User: The target is the Hypervirulence associated protein TUDOR domain-containing protein from Agaricomycetes, or possibly one domain of it.

Target sequence: MTHYKSGDKVEYRPIGGASDNVAHSTGEIVDVVEEENGEKKYAIKNDNTGKTANYMEMNIVKKI

Starting antibody Fv: VH: EVQLVQSGAEVKKPGESLKISCKGSGYTFTSYFLGWVRQMPGKGLEWMGIINPKDSLTRYSPSFQGQVTISADKSISTAYLQWSSLKASDTAMYYCARMTSTSVAFAFWGQGTLVTVSS VL: DIVMTQSPDSLAVSLGERATINCKSSQSVLHEVDDKYLLAWYQQKPGQPPKLLIYWASTRESGVPDRFSGSGSGTDFTLTISSLQAEDVAVYYCQQGLDNRWTFGQGTKVEIK

This is the structural model for those sequences.
């Protein structure tokens, strides 16, 4: 169910914020890297700032 | 007021199973990540893993991956930490802690659950 | 893994004097999108759970006395207690939270000299 790939546009939560109480961001997944334990790390380019940072699946809300 | 209330102390033998709990109140349980932290006797703090109670997605510290199971029952605002087979080295204090909304820090902590595993 | 190394392991400070605790990360803990260092400090008194003091390297948590301050950047961070009080006897931990993967420093025990 957690099938995100490069090119996907996503709504995502801040790296430290889990919640619906915190403003979400939008951006594009520009890379997907697999960690040693098989979890995926998503590089997301923020739509507002153009900056890219890594996020885990638990930070992604949905494709948009 | 935000509160995290943990289940009581446990005295167990190696090989036994255990499930300890952390009940959240005073906030919307599904809106915040909740983590588990181990503190072995006389030692420092070790992050074990985190759960999003809304969808039960988890992320484990590599040291604890496969060693414990983190789960939540959002209908009763409760998170769990579970072992299928305890070892003497699991003797420790276990804390649940809730993240703040934006700071990647744990602002609210349970009182701790002391788990003693001895032959 | 980002390793957090505190120094010293323990220190003894006279009442009213300054206590300084250092924390070094093995790599940057800057979250580039938010421009925040994902670095926190906790106080743990005997028999109690940890208490958050500082987040984002330098922001004091609500209710924390202003004698506690955090500073630093890059990989080098400092917790300062400007005038040590008796109730400040505790173990202090730094913690990073990059990539939803938290690691703590080993702790620094602060005692009254």
């Amino acid at each position: 169910m957690t099938h995100y790939k490069s090119g996907d546009k996503v709504e995502y939560r801040p790296i430290g914020g889990a919640s619906d109480n915190v403003a979400h961001s939008t951006g594009e997944i520009v890379d997907v890297v697999e960690e040693e334990n098989g979890e995926k790390k998503y590089a997301i380019k923020n739509d507002n700032t153009g900056k890219t940072a890594n996020y885990m699946e638990m930070n992604i809300v949905k494709k948009i | 007021e935000v509160q995290l209330v943990q289940s009581g102390a446990e005295v167990k033998k190696p090989g036994e199973s255990l499930k300890i709990s952390c009940k959240g109140s005073g906030y919307t349980f599904t809106s915040y990540f909740l983590g588990w932290v181990r503190q072995m006797p006389g030692k420092g703090l070790e992050w074990m893993g985190i759960i999003n109670p809304k969808d039960s997605l988890t992320r484990y510290s590599p040291s604890f991956q496969g060693q414990v199971t983190i789960s939540a029952d959002k209908s009763i605002s409760t998170a769990y930490l579970q072992w299928s087979s305890l070892k003497a080295s699991d003797t420790a204090m276990y804390y649940c802690a809730r993240m703040t909304s934006t700071s990647v820090a744990f602002a609210f902590w349970g009182q701790g659950t002391l788990v003693t595993v001895s032959s | 893994d980002i390793v957090m190394t505190q120094s010293p392991d323990s220190l003894a400070v006279s009442l009213g004097e300054r206590a300084t605790i250092n924390c070094k990360s093995s790599q940057s803990v800057l979250h580039e999108v938010d421009d925040k260092y994902l670095l926190a400090w906790y106080q743990q008194k005997p028999g109690q759970p940890p208490k958050l003091l500082i987040y984002w390297a330098s922001t004091r948590e609500s209710g924390v006395p202003d004698r506690f301050s955090g500073s630093g950047s890059g990989t080098d961070f400092t917790l300062t207690i400007s005038s040590l009080q008796a109730e400040d006897v505790a173990v202090y931990y730094c913690q990073q939270g990059l990539d939803n993967r938290w690691t703590f420093g080993q702790g620094t025990k602060v005692e009254i000299k």

What is the site like?

Reply: Numbering each chain sequentially, the heavy chain meets the target's Ile15–Asp20 loop, helical Met58, and acidic Glu35 and Glu39. The light chain also reaches Ile15 and Glu35, and covers strands carrying Lys41, Asn46, Lys51 and Tyr55. All structures and outcomes here are computed, not measured, and may be mistaken.

User: What happens with heavy-chain L57W plus light-chain D99Y and R101F?

Reply: This design is predicted to bind far worse. The aromatics cannot make the salt bridges from light-chain Asp99 to target Lys41 and Arg101 to target Glu35, which may explain it. Heavy-chain Leu57 originally rests on target Glu57 and Met58, but the new pose is too uncertain to compare.

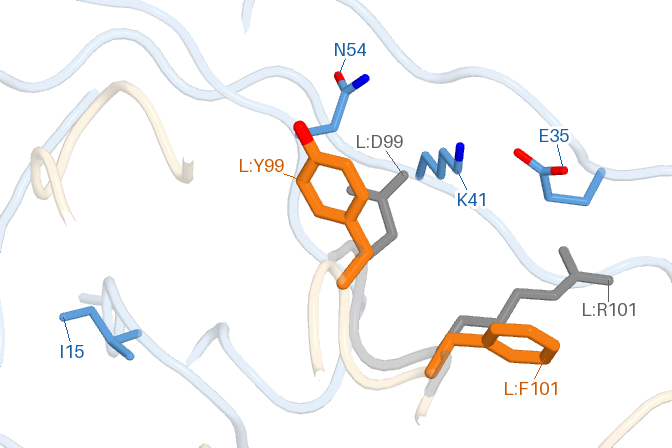
Light-chain D99Y and R101F with target Glu35 and Lys41, showing old side chains in gray, new ones in orange and target residues in blue. Only one of the repeated predictions is pictured each time, with dashes for its possible hydrogen bonds; the description keeps to bonds found in a majority of the models.

User: And heavy-chain K54R and V104I with light-chain H31I?

Reply: Predicted binding is worse. Originally, heavy-chain Lys54 pairs with target Asp20, heavy-chain Val104 touches Ile15, and light-chain His31 lies against Ile15, Ala53 and Tyr55. Without a reliable new pose, the cause is unclear.

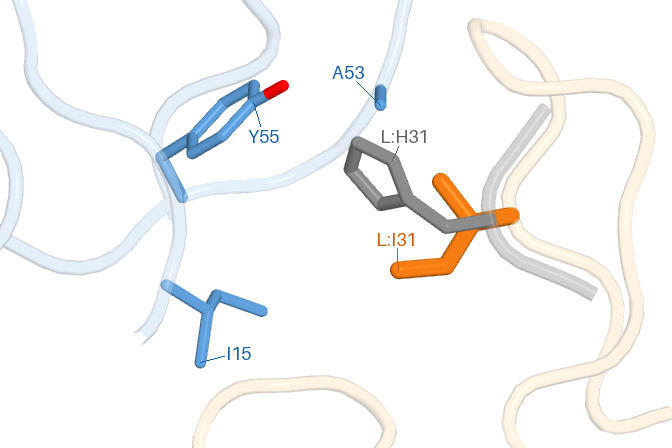
Light-chain H31I with target Ile15, Ala53 and Tyr55.

User: What about light-chain V33E alone?

Reply: It is predicted to bind far better and becomes the best design so far. Valine simply rests against target Asn46 and Lys51–Ala53, whereas glutamate hydrogen-bonds to Tyr12, Asn46 and Tyr55. Their hydroxyl and amide groups are donors, which probably suits a carboxylate.

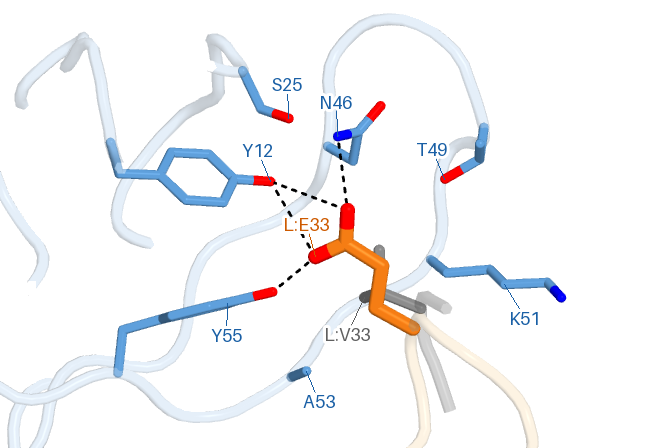
Light-chain V33E with target Tyr12, Asn46 and Tyr55.

User: On that design, what do heavy-chain T28S and F33N with light-chain D99E do?

Reply: The result is predicted to bind worse. Heavy-chain Asn33 hydrogen-bonds to the target's Gly16 backbone but gives up phenylalanine's contact with Met58, a plausible cost. Light-chain Glu99 keeps the bridge to target Lys41 and adds a hydrogen bond to Asn54. Heavy-chain position 28 makes no lasting contact either way.

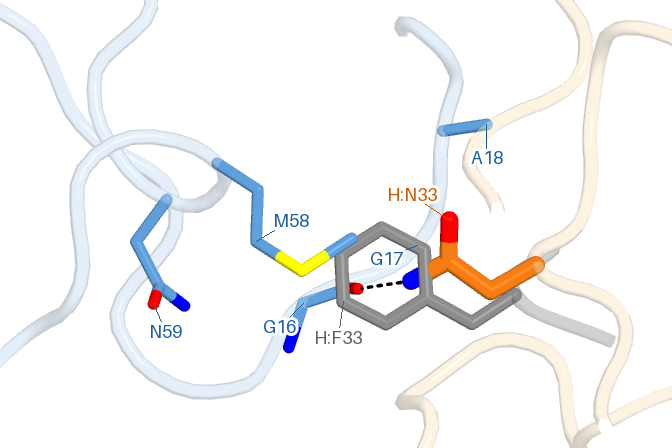
Heavy-chain F33N with target Gly16, Gly17 and Met58.

User: How about heavy-chain F33D and V104A with light-chain R101L?

Reply: Binding is predicted to be far worse. Heavy-chain Asp33 bonds to the target loop's backbone but leaves Met58, heavy-chain Ala104 hardly reaches Ile15, and light-chain Leu101 cannot pair with Glu35. Any of these losses could contribute.

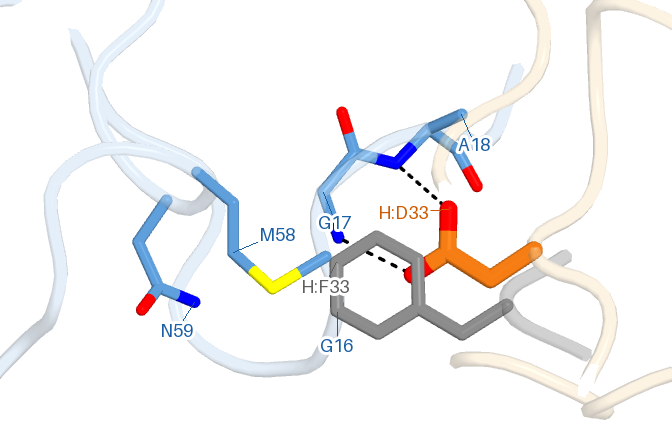
Heavy-chain F33D with target Gly17, Ala18 and Met58.

User: And heavy-chain S31Y with light-chain N100W and R101Q?

Reply: This version is predicted to bind far worse. It replaces light-chain Asn100, which hydrogen-bonds to target Asn59, and removes the charge pairing with target Glu35. Heavy-chain Ser31 bonds to target Ser19 through its backbone, but no dependable pose shows whether tyrosine does too.

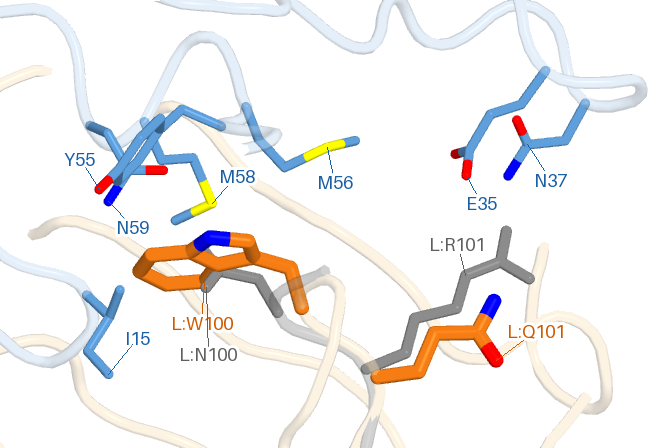
Light-chain N100W and R101Q with target Glu35, Met56 and Asn59.

User: What comes of heavy-chain V104P with light-chain E32K and D34F?

Reply: The design is predicted to bind better, and all three changes carry forward. Light-chain Phe34 lies against target Pro14 and Ile15, where aspartate only grazes Ile15. Covering that nonpolar patch may help, though the trial does not isolate it. Heavy-chain Pro104 still touches target Ile15, and light-chain position 32 stays peripheral.

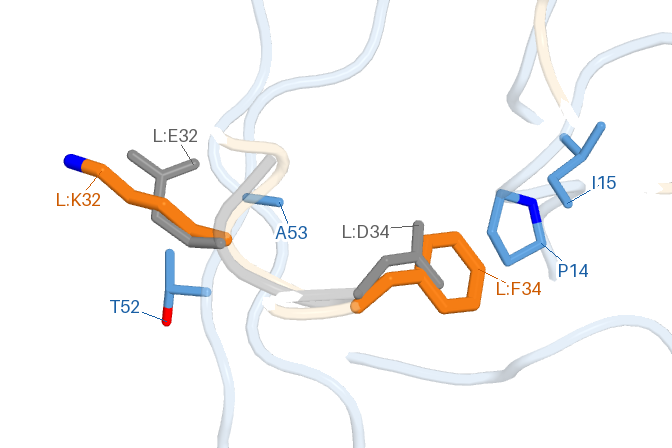
Light-chain E32K and D34F with target Pro14, Ile15, Thr52 and Ala53.

User: What about heavy-chain F33H with light-chain F34L and D99N?

Reply: It is predicted to bind worse. Heavy-chain His33 keeps phenylalanine's target partners, Gly16 and Met58. However, light-chain Leu34 loses target Ile15 and neutral Asn99 loses the bridge to target Lys41, so either could be responsible.

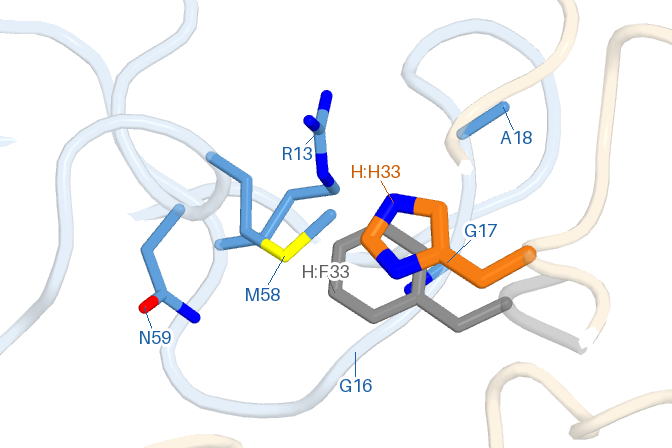
Heavy-chain F33H with target Gly16, Gly17 and Met58.

User: And heavy-chain S101T with light-chain K32E and E33V?

Reply: Predicted binding is far worse. Restoring light-chain Val33 removes the hydrogen bonds to target Tyr12, Asn46 and Tyr55, the likeliest cause given the earlier single change. Heavy-chain Thr101 gains contact with target Val22, while light-chain position 32 remains marginal.

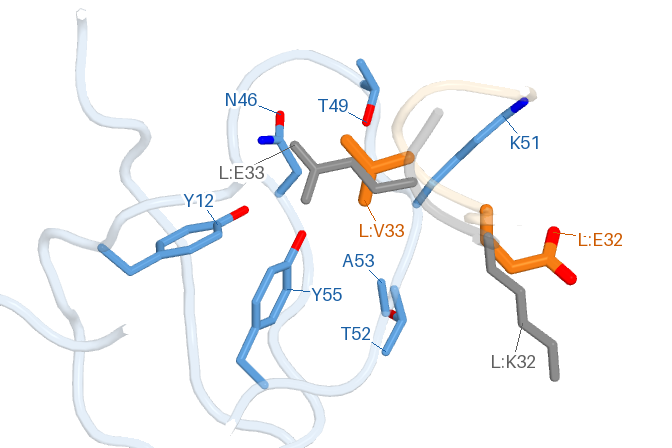
Light-chain E33V and K32E with target Tyr12, Asn46, Lys51 and Tyr55.

User: How do heavy-chain Y32S, T58L and S101N fare?

Reply: The design is predicted to bind about the same, so they are not kept. Ser32 loses most of tyrosine's contact with target Gly17, Asn101 picks up target Ala18, and position 58 only brushes the target either way. These small effects may cancel.

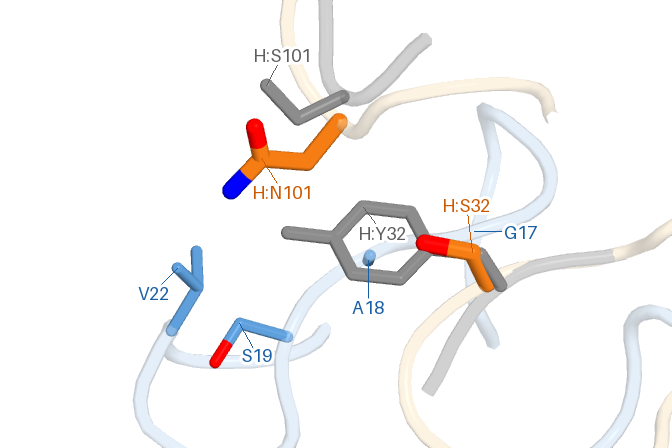
Heavy-chain S101N and Y32S with target Gly17 and Ala18.

User: What about light-chain K32E, E33V and W102L?

Reply: This combination is predicted to bind far worse. Positions 32 and 102 have little or no target contact before or after, while Val33 again forfeits glutamate's hydrogen bonds. New heavy-chain backbone bonds to target Gly17 apparently cannot compensate.

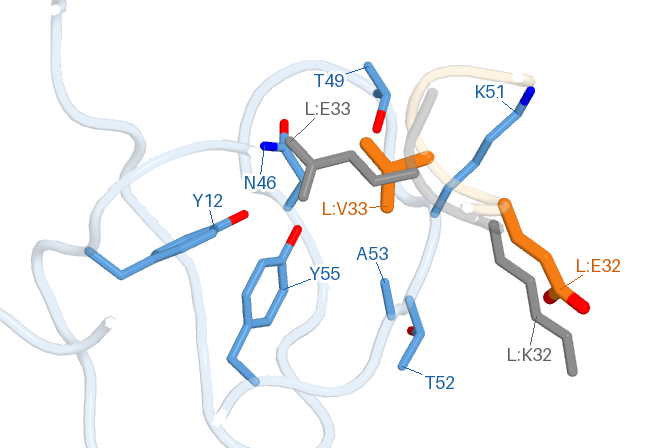
Light-chain E33V and K32E with target Tyr12, Asn46 and Tyr55.

User: And heavy-chain K54E alone?

Reply: It is predicted to bind worse. The salt bridge to target Asp20 disappears, glutamate finds no stable partner, and the pose shifts. A positive charge seems better suited beside that acidic residue.

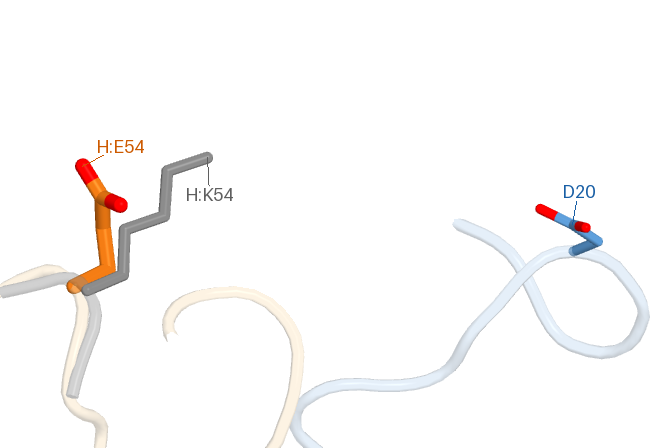
Heavy-chain K54E with target Asp20.

User: What does light-chain R101P do alone?

Reply: Binding is predicted to be far worse. Target Glu35 loses its bridges to both light-chain Arg101 and heavy-chain Arg59, and light-chain Asn100 trades target Met56 and Asn59 for Glu39. The lost charge probably matters, and proline may also distort the loop.

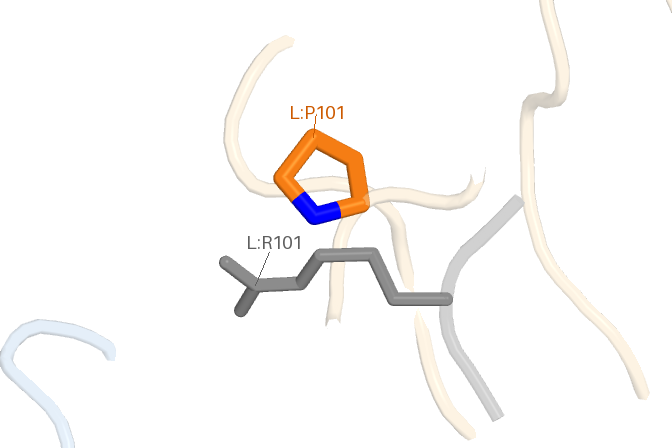
Light-chain R101P, with the old binder laid onto the new pose and no target residue close enough to draw.

User: How about heavy-chain M99Q with light-chain L38V and D99E?

Reply: This is predicted to bind better and becomes the best design so far. Longer than aspartate, light-chain Glu99 hydrogen-bonds to target Asn54 while retaining Lys41. Heavy-chain Gln99 touches target Gly16 less than methionine does, and light-chain position 38 stays off the interface. Elsewhere, the heavy chain gains hydrogen bonds to target Arg13 and the Met58 backbone. D99E also appears in an earlier losing trial, so it cannot take the credit alone.

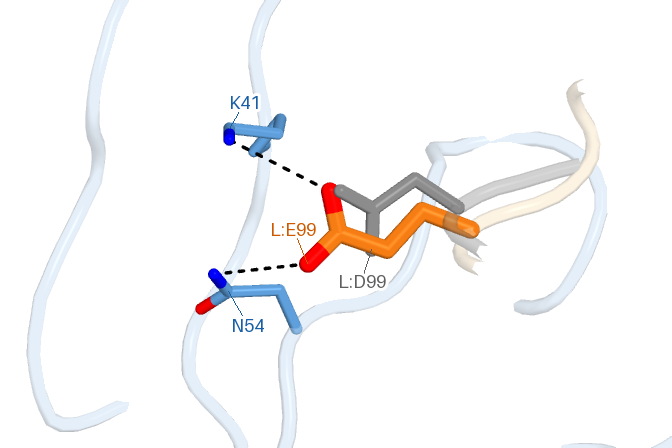
Light-chain D99E with target Lys41 and Asn54.

User: And heavy-chain S101R with light-chain N100H and R101P?

Reply: That design is predicted to bind far worse. Heavy-chain Arg101 reaches target Val22, but light-chain His100 loses the hydrogen bond to target Asn59, and Pro101 the bridge to target Glu35. Judging by its solo trial, R101P could suffice to explain the drop.

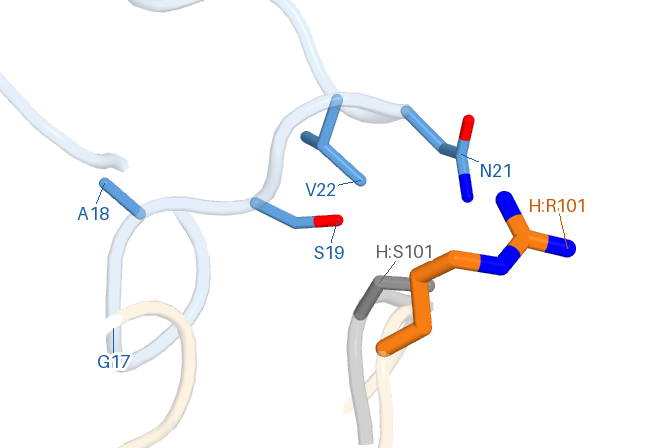
Heavy-chain S101R with target Gly17, Ala18 and Val22.

User: Which design is best overall?

Reply: The one carrying heavy-chain M99Q and V104P with light-chain E32K, V33E, D34F, L38V and D99E. It is predicted to bind far better than the start, with a confidently modelled interface.

Its sequence: VH: EVQLVQSGAEVKKPGESLKISCKGSGYTFTSYFLGWVRQMPGKGLEWMGIINPKDSLTRYSPSFQGQVTISADKSISTAYLQWSSLKASDTAMYYCARQTSTSPAFAFWGQGTLVTVSS VL: DIVMTQSPDSLAVSLGERATINCKSSQSVLHKEFDKYVLAWYQQKPGQPPKLLIYWASTRESGVPDRFSGSGSGTDFTLTISSLQAEDVAVYYCQQGLENRWTFGQGTKVEIK

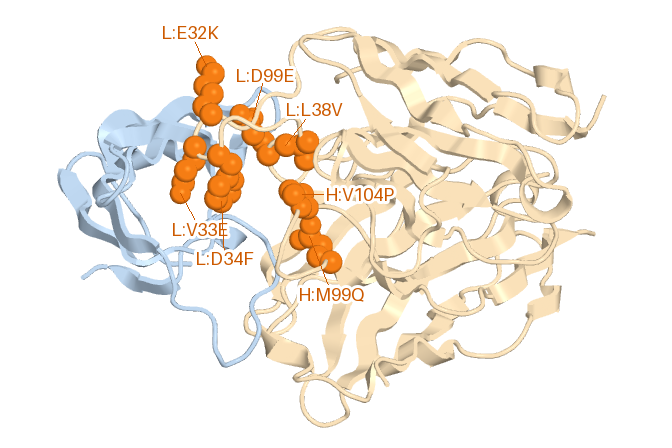
The whole final complex, with the target pale blue, the binder pale orange and side chains that differ from the start as orange spheres.

User: What does this target want from a binder?

Reply: Most clearly, the predictions favor light-chain glutamate at 33, accepting hydrogen bonds from target Tyr12, Asn46 and Tyr55, and light-chain arginine at 101, pairing with target Glu35. They also prefer lysine to glutamate at heavy-chain 54, although its bridge to target Asp20 is not among the final contacts.

With less certainty, since these changes come in groups, they favor phenylalanine at light-chain 34 over target Pro14 and Ile15, and at heavy-chain 33 against target Met58. The same goes for an acid at light-chain 99 facing target Lys41 and asparagine at light-chain 100 facing target Asn59. In the best model, heavy-chain Ile50 and Leu57 also flank target Met58, heavy-chain Arg59 pairs with target Glu35 and Glu39, and light-chain Asp35 pairs with target Lys51.

The predictions argue against replacing light-chain Glu33 or Arg101 with uncharged side chains, reversing the charge at heavy-chain 54, or trading nonpolar contact with target Met58 for hydrogen bonds to the loop.